Side-chain swaps in a minibinder against endo alpha-1,4 polygalactosaminidase

The target was a bacterial endo alpha-1,4 polygalactosaminidase, an enzyme that cleaves galactosamine polymers. Its site consisted mostly of loops, with many acidic side chains set among aromatic residues and prolines.

Target sequence: MKRSLITLLSLSLLFGLSTGCADEDDDLGDGGSDVTDPQPKPRPEPKPGEWFRPTAEMTWQWQITGKLNASYDVDVYDIDAFENSAETVAALHGQGQWVVCYFSAGSYEPWQADADTYPAADIGKPLADWPDERWVDHRSEAIRAILAARMDIAAEKGCDAVEPDNVTAYRNDSGFDITAEDQLAFNRWLATEAHARGMGVALKNDDEQVAELAGVFDFSVAEECHAFDECSAYQPFLDQDKPVFNAEYAESAGEAQALATTLCAKALAFNTRTLVLPWDLDDTFRVSCD

Starting minibinder, 79 residues: MSFREFYRNKEFRKEFRRFRRAFLFLQRFLRKKYGEFMTPEQKKLFYRIMSELFFAMLDELMEDFAKKKGKKYEPMFRF

Structure prediction before any mutation:
């Protein structure tokens, strides 16, 4: 479900939306704050060998599709790496915000500009949730070269961190003999490559490997960990003061508010940063437990 | 019609999300309950069976939707 939602959002962006984001992204002055005398949140410049390390109390917004709504008073924006310009990232920085840039790492997306660089032998079976995407053989040098180039793009845009998606091939029918150990090697490689470029890195889902990976990833992005009773698996991040950015999904603003009424006490008790969001991550509504 | 074309329809999108969510709950329940008792080969078989079932059911869902619109459906995922 989590990968399917992200996959769907990426798919919707590429086939259904114009990529002309530049002019609309300059609308950054309208962020209201209810706090008296708010302080601008500082964004420290990365030092050599250092990268963005969010803390468990930092708040976030996640928007992958639609016109970016930059008006939320949050610490972190998690946005699509390809649909957003360097100017958009800079504008969010000008508001004192950190930027996480999403891209798919473990799947092939035929609509992306780099799709023609994927060797056919490294393209596997469809994602069960999103048949227009296919698993990739992430053990391949060619695939890793493509992903390194995607990380270069994120770094050049000024992204403070990346969210490399689709990192659970080992527990799916990928079309390849990818083991849990192969997946750990790939996920550690993703962290290394992000850090080498001065960016933080999110572990996207992969609850079963959190104990092995929470020491090298800077934060978690989880989907529906409350709905599936999986939030305790992410505790190793919280034990290190690293955030668990969790999204729960609803079909409407009313449903989102109703869901928040029952789950936010649980979210706060687990110390997750939980949002109730639309399935398409288009910001048609947003309910924060924080 | 491609999957993306089906997904742009509001009613299909709602039915697909319900199907996907129900299927994901079933898969996670089975994995969490029985996964520790599976060998690596049994886990590989489990994921293949779940995927084959998912795509068989998705083809049925897409066929049913196409019939409601008076259109012919050519199976995309049958094996």
């Amino acid at each position: 479900m989590k990968r399917s939602l992200i996959t769907l959002l990426s798919l919707s962006l590429l086939f259904g939306l114009s990529t002309g984001c530049a002019d609309e992204d300059d609308d950054l002055g309208d962020g209201g704050s209810d706090v008296t005398d708010p302080q601008p949140k500082p964004r420290p410049e990365p030092k050599p060998g250092e990268w963005f390390r969010p803390t468990a109390e930092m708040t976030w917004q996640w928007q992958i599709t639609g016109k970016l709504n930059a008006s939320y008073d949050v610490d972190v924006y998690d946005i699509d790496a390809f649909e957003n310009s360097a100017e958009t990232v800079a504008a969010l920085h000008g508001q004192g915000q950190w930027v996480v840039c999403y891209f798919s790492a473990g799947s092939y997306e035929p609509w992306q500009a780099d799709a023609d660089t994927y060797p056919a032998a490294d393209i596997g079976k469809p994602l069960a949730d999103w048949p227009d995407e296919r698993w990739v053989d992430h053990r391949s040098e060619a695939i890793r070269a493509i992903l390194a180039a995607r990380m270069d793009i994120a770094a050049e845009k000024g992204c403070d961190a990346v969210e490399p998606d689709n990192v659970t091939a080992y527990r799916n029918d990928s079309g390849f003999d990818i083991t849990a150990e192969d997946q750990l090697a790939f996920n550690r490689w993703l962290a290394t490559e992000a850090h080498a470029r001065g960016m933080g890195v999110a572990l996207k889902n992969d609850d079963e490997q959190v104990a092995e990976l929470a020491g090298v990833f800077d934060f978690s992005v989880a989907e529906e960990c409350h709905a599936f009773d999986e939030c305790s698996a992410y505790q190793p991040f919280l034990d290190q003061d690293k955030p668990v950015f969790n999204a729960e999904y609803a079909e409407s603003a009313g449903e989102a508010q109703a869901l928040a009424t029952t789950l936010c006490a649980k979210a706060l008790a687990f110390n997750t940063r939980t949002l109730v969001l639309p399935w398409d991550l288009d910001d048609t509504f947003r309910v924060s437990c924080d | 019609m491609s999957f993306r074309e089906f997904y742009r329809n509001k009613e299909f999108r709602k039915e697909f999300r319900r199907f996907r969510r129900a299927f994901l709950f079933l898969q996670r329940f089975l994995r969490k309950k029985y996964g520790e008792f599976m060998t690596p080969e049994q886990k590989k078989l489990f994921y293949r069976i779940m995927s084959e079932l998912f795509f068989a059911m998705l083809d049925e869902l897409m066929e049913d939707f196409a019939k409601k619109k008076g259109k012919k459906y050519e199976p995309m995922f049958r094996f």

All structures and binding effects were computed, and none was measured. Each step applied one or more swaps to the running best, initially the starting design, and was compared with it. Residues belong to the binder unless assigned to the target.

The first step was R13I in helix 2, where the arginine only grazed target D280. The predicted effect was negative. I13 found no lasting partner, the binder shifted, and F3 lost its contact with target W130. A positive charge near the aspartate may have been useful even without a settled salt bridge.

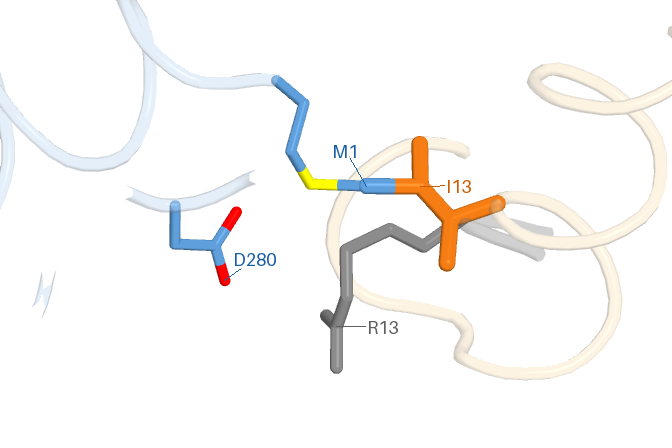
R13I beside target M1 and D280, with the old side chain in gray, the new one in orange and target residues in blue. Here and below, any dashes link polar atoms that lie close in one sampled model; the text goes by what most predictions agree on, which may be fewer bonds.

Step 2, F3L, replaced a helix 1 ring that rested against target W130 and P131. This swap was predicted to diminish binding. In the altered pose, L3 lay against target L5 instead. A flat aromatic ring probably suited the tryptophan and proline surface better than a branched aliphatic chain did.

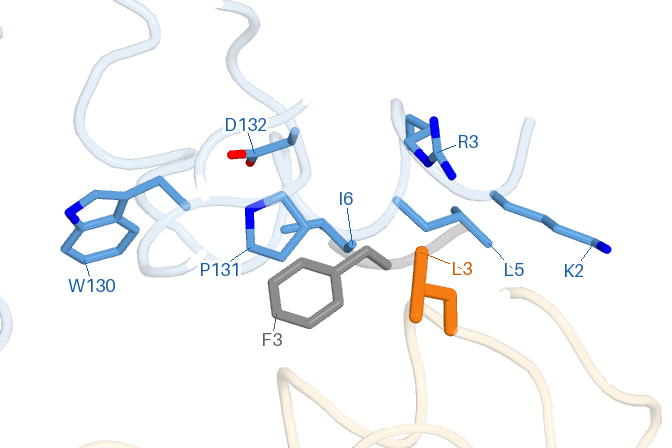
F3L with nearby target residues, including L5, W130 and P131.

Step 3 introduced R20F in helix 2, where the arginine lay along target M1, S4 and D129. The predicted effect was positive, and the variant became the running best. The binder moved, with F20 retaining the contacts to target M1 and D129 and adding target A128. The arginine had formed no salt bridge here, so the ring may have improved the fit to the loop at little electrostatic cost.

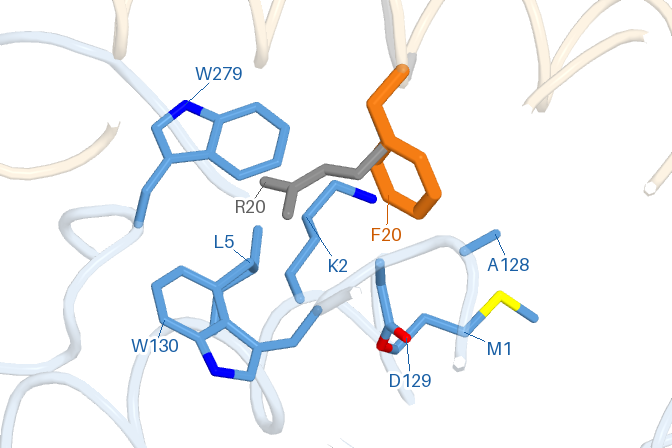
R20F with target residues including M1, A128, D129 and W130.

Step 4 combined Y7I+F25I+R31K. In helix 1, Y7 touched target L9 and W130 and hydrogen-bonded to target D280. In helix 2, F25 met target F228, while R31 formed salt bridges with target E208 and E230 close to the like charge of target R171. Together the swaps were predicted to diminish binding. I7 scarcely reached target W130, whereas I25 still met target F228. K31 kept the bridge to target E208, but both it and K32 lost target E230. The missing polar bonds were a plausible cause, although no single swap could be blamed.

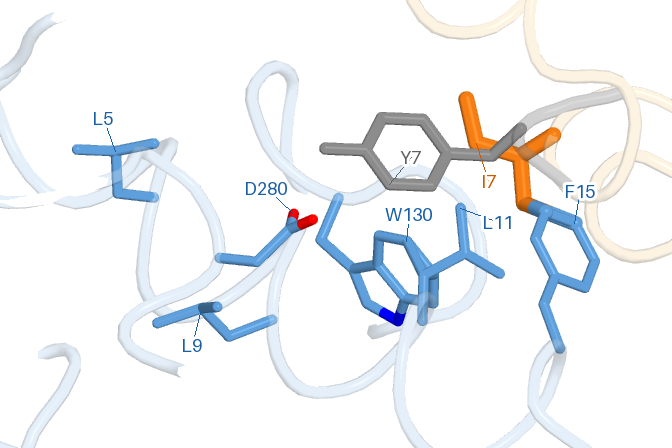
Y7I with target residues including L9, W130 and D280.

In step 5, Y7K+F16I+R48Q changed the same tyrosine, a helix 2 ring touching target L5, and a helix 3 arginine lying against target D173 near target K125. The predicted effect was strongly negative. K7 paired with target D132 in a shifted pose, I16 had no stable contact, and Q48 stayed against target D173. F3 also left target W130, and L58 left target P131. The new salt bridge apparently could not make up for the lost packing.

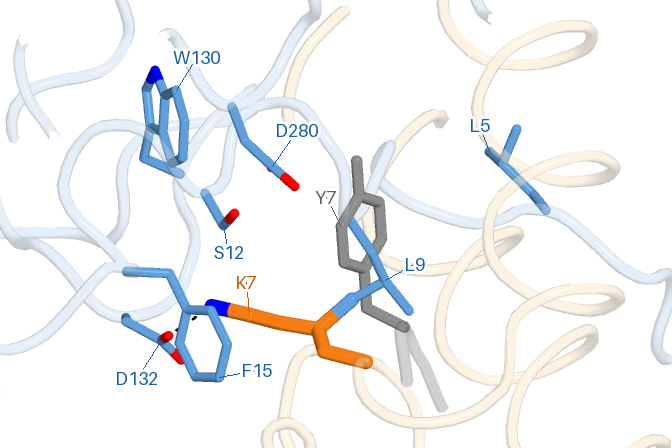
Y7K with target residues including W130, D132 and D280.

Step 6 was R31Y+K32F+Y47E. R31 bridged to target E208 and E230, K32 engaged target E230 and the backbone of target F228, and Y47 in helix 3 leaned on target R171 and N172. Predicted binding diminished sharply. Y31 only brushed target M1, F32 had no regular partner, and E47 kept only target R171. The binder moved and gained hydrogen bonds elsewhere, but these were probably outweighed by the combined changes, which removed cations facing the target's glutamates and added an acid.

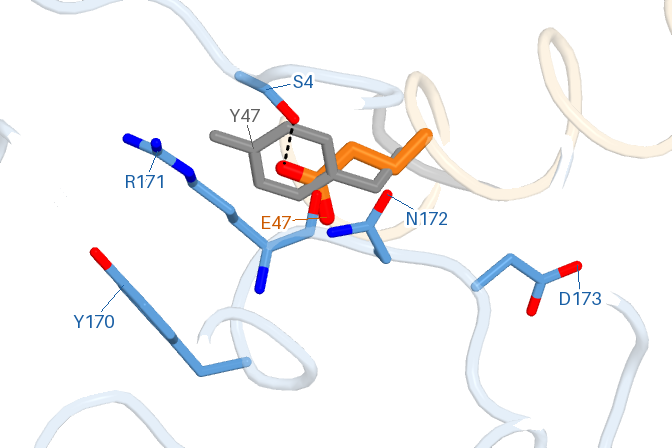
Y47E with target residues including Y170, R171, N172 and D173.

Step 7 made Y47F+F55Y+L58F, all in helix 3. Y47 contacted target R171 and N172, F55 covered target P126, A128 and P131, and L58 also touched target P131. The set had a large negative predicted effect. F47 and F58 retained their predecessors' partners. Y55 hydrogen-bonded to the target backbone from P126 to A128 but left both prolines, and K32 lost its backbone hydrogen bond. Trading nonpolar packing for bonds that compete with water may have been costly, though the swaps were not tested separately.

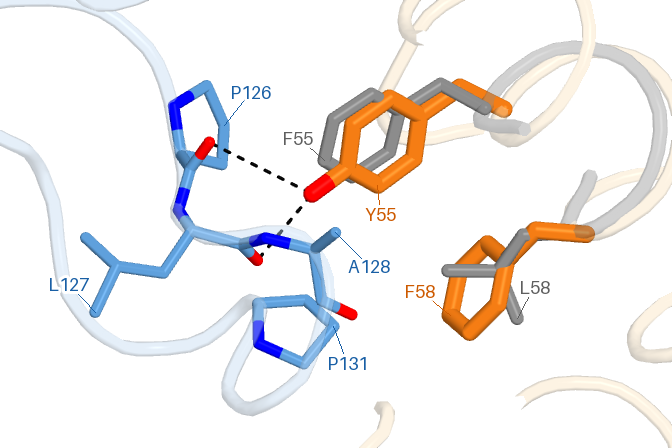
F55Y and L58F with target P126, L127, A128 and P131.

Step 8, K14R, altered a helix 2 lysine with no persistent target contact. Predicted binding was essentially unchanged, and the swap was not kept. Although the pose shifted, R14 also remained unpaired, suggesting that the choice of cation mattered little here.

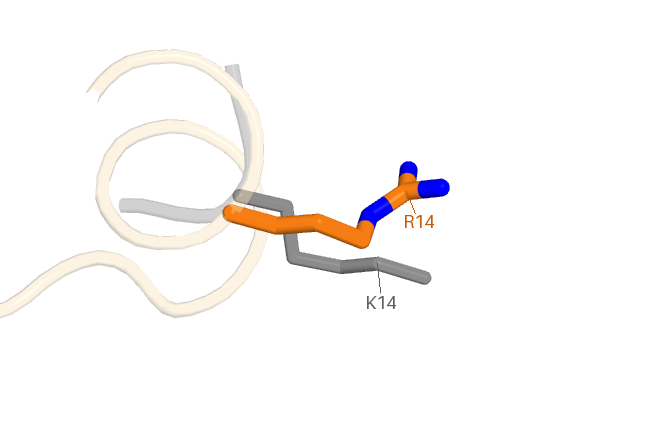
K14R, with no target residue close enough to be drawn.

Step 9 made the same exchange in helix 3, K44R, where the lysine formed a salt bridge with target D177. The predicted effect was neutral, so the lysine stayed. R44 lost the bridge, while the accompanying shift separated R48 from the like charge of target K125. Either the bridge contributed little or reduced repulsion offset its loss.

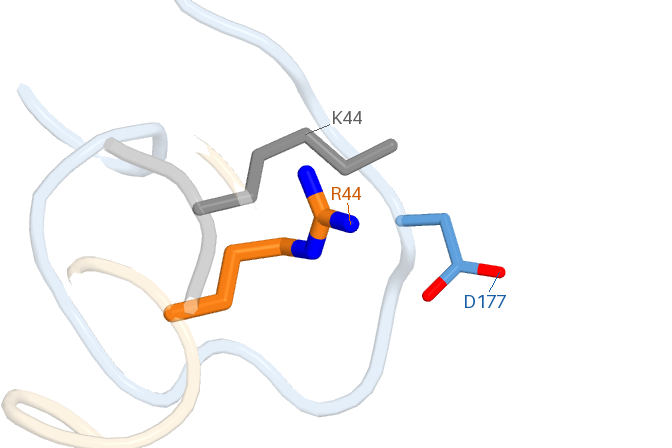
K44R beside target D177.

Step 10 applied R13E+F25A+R28E along helix 2. R13 lay just within reach of target D280, F25 and R28 both rested on target F228, and R28 also paired with target E230. These swaps were predicted to diminish binding greatly. The variant could not be placed reliably on the target, so its contacts were unknown. Repulsion between the new glutamates and the acidic site was a reasonable explanation, perhaps compounded by lost packing.

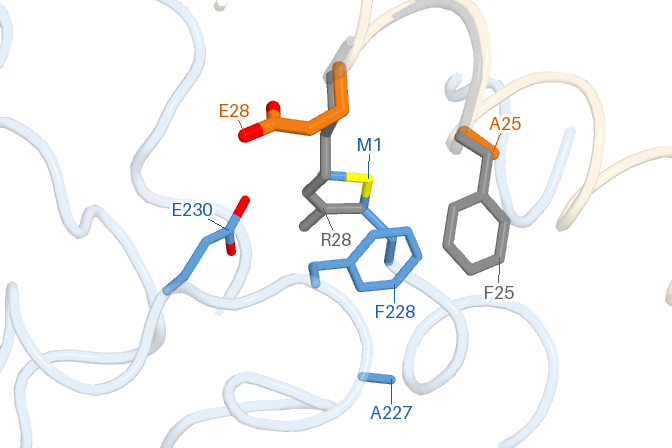
R28E and F25A, overlaid on the earlier design's pose, with target M1, A227, F228 and E230.

In step 11, Y7H+R28G+R48S replaced the tyrosine at target L9, W130 and D280, the arginine at target F228 and E230, and the arginine at target D173. The predicted effect was strongly negative. H7 hydrogen-bonded to target W130 and touched target L11 and F15, but lost target D280. G28 made no lasting contact, and S48 hardly reached target D173. As the binder moved, it gained some contacts but gave up others through F20, K32 and F55. Glycine may have contributed both by removing a salt bridge and by loosening helix 2.

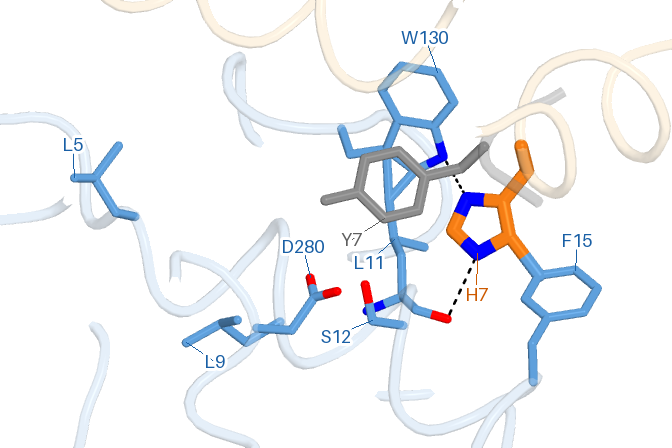
Y7H with target residues including L11, F15, W130 and D280.

Step 12, F20K, revisited the ring lying against target M1, A128 and D129. Predicted binding stayed about level, and F20 was retained. K20 lay along target D129 and hydrogen-bonded to its backbone, while F55 lost target A128. The bond may have compensated for reduced packing. Since lysine matched phenylalanine, the earlier gain over arginine was unlikely to reflect simple removal of charge.

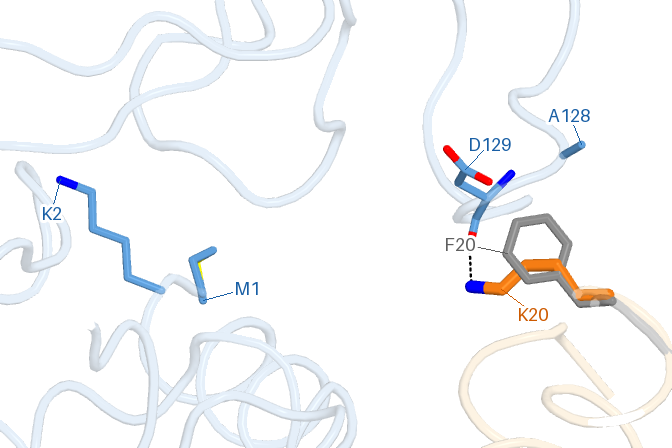
F20K with target M1, K2, A128 and D129.

Step 13 comprised R17P+K32F+L58F. R17 in helix 2 lay against target W279 and paired with target D280, K32 held target E230 and the F228 backbone, and L58 met target P131. A large negative effect was predicted, and no dependable pose emerged. Proline lacks the backbone NH needed within a helix and may have distorted helix 2 as well as removing a salt bridge. However, K32F and L58F had each appeared in another strongly negative set, so the cause remained unresolved.

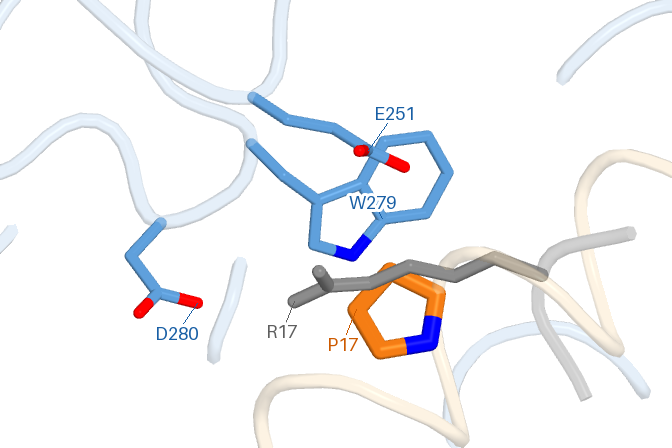
R17P with target E251, W279 and D280.

Step 14 was R13K+F25K+F54Y. R13 made glancing contact with target D280, F25 touched target F228, and F54 in helix 3 touched target A128. The combination was predicted to boost binding and became the running best. In the adjusted pose, K13 formed a salt bridge with target D280, and K25 still lay against target F228, presumably through its methylene chain. Y54 kept its packing and added a hydrogen bond to the backbone of target A128. Adding polar bonds while preserving packing probably helped, as might the extra positive charge, but the individual contributions were not isolated.

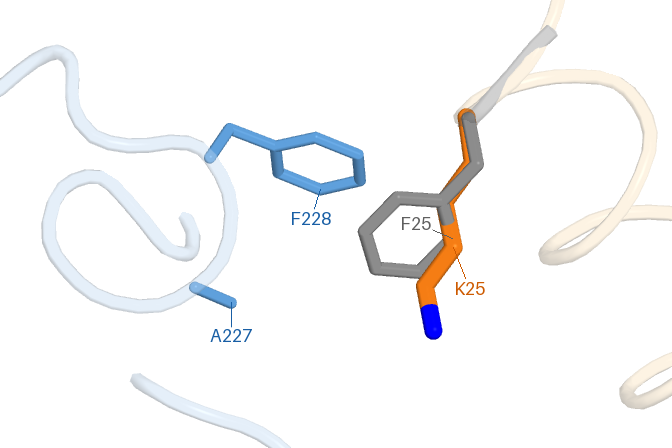
F25K with target A227 and F228.

The best design overall carried R13K+F25K+F54Y together with the earlier R20F. Its interface was modelled with confidence, and its predicted binding was far better than that of the starting design.

Final sequence: MSFREFYRNKEFKKEFRRFFRAFLKLQRFLRKKYGEFMTPEQKKLFYRIMSELYFAMLDELMEDFAKKKGKKYEPMFRF

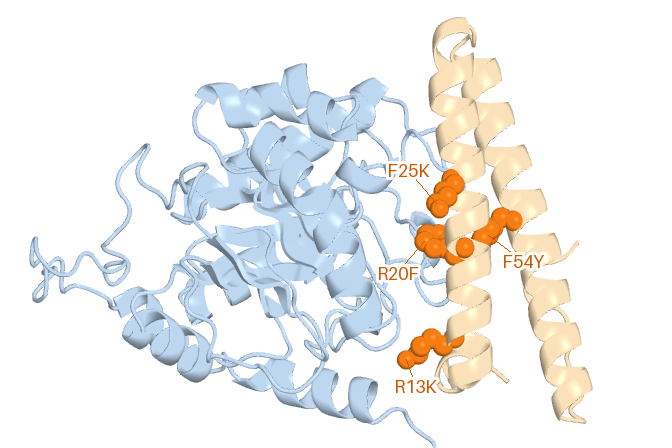
The final complex, with the target in pale blue, the binder in pale orange and side chains that differ from the start as orange spheres.

The predictions favored a positively charged helix 2 facing the target's acids: K13 at target D280, R17 at target E251 and D280, R21 at target E224, and R28, R31 and K32 around target E230, with R31 also reaching target E208. Much of this support came from combined swaps, and R21 was never varied. Along the target loop from P126 to P131, they favored aromatic packing by F3 and F55, leucine at position 58, and tyrosines at positions 7 and 54 that could both pack and hydrogen-bond. Position 20 accepted phenylalanine or lysine, either of which could also meet target F228 from position 25, and positions 14 and 44 tolerated lysine or arginine. The predictions disfavored aliphatic replacements for F3 or the cation at position 13, as well as combinations that replaced Y7, stripped cations from helix 2, put acids, glycine or proline into it, or gained hydrogen bonds at the expense of packing against the target's prolines.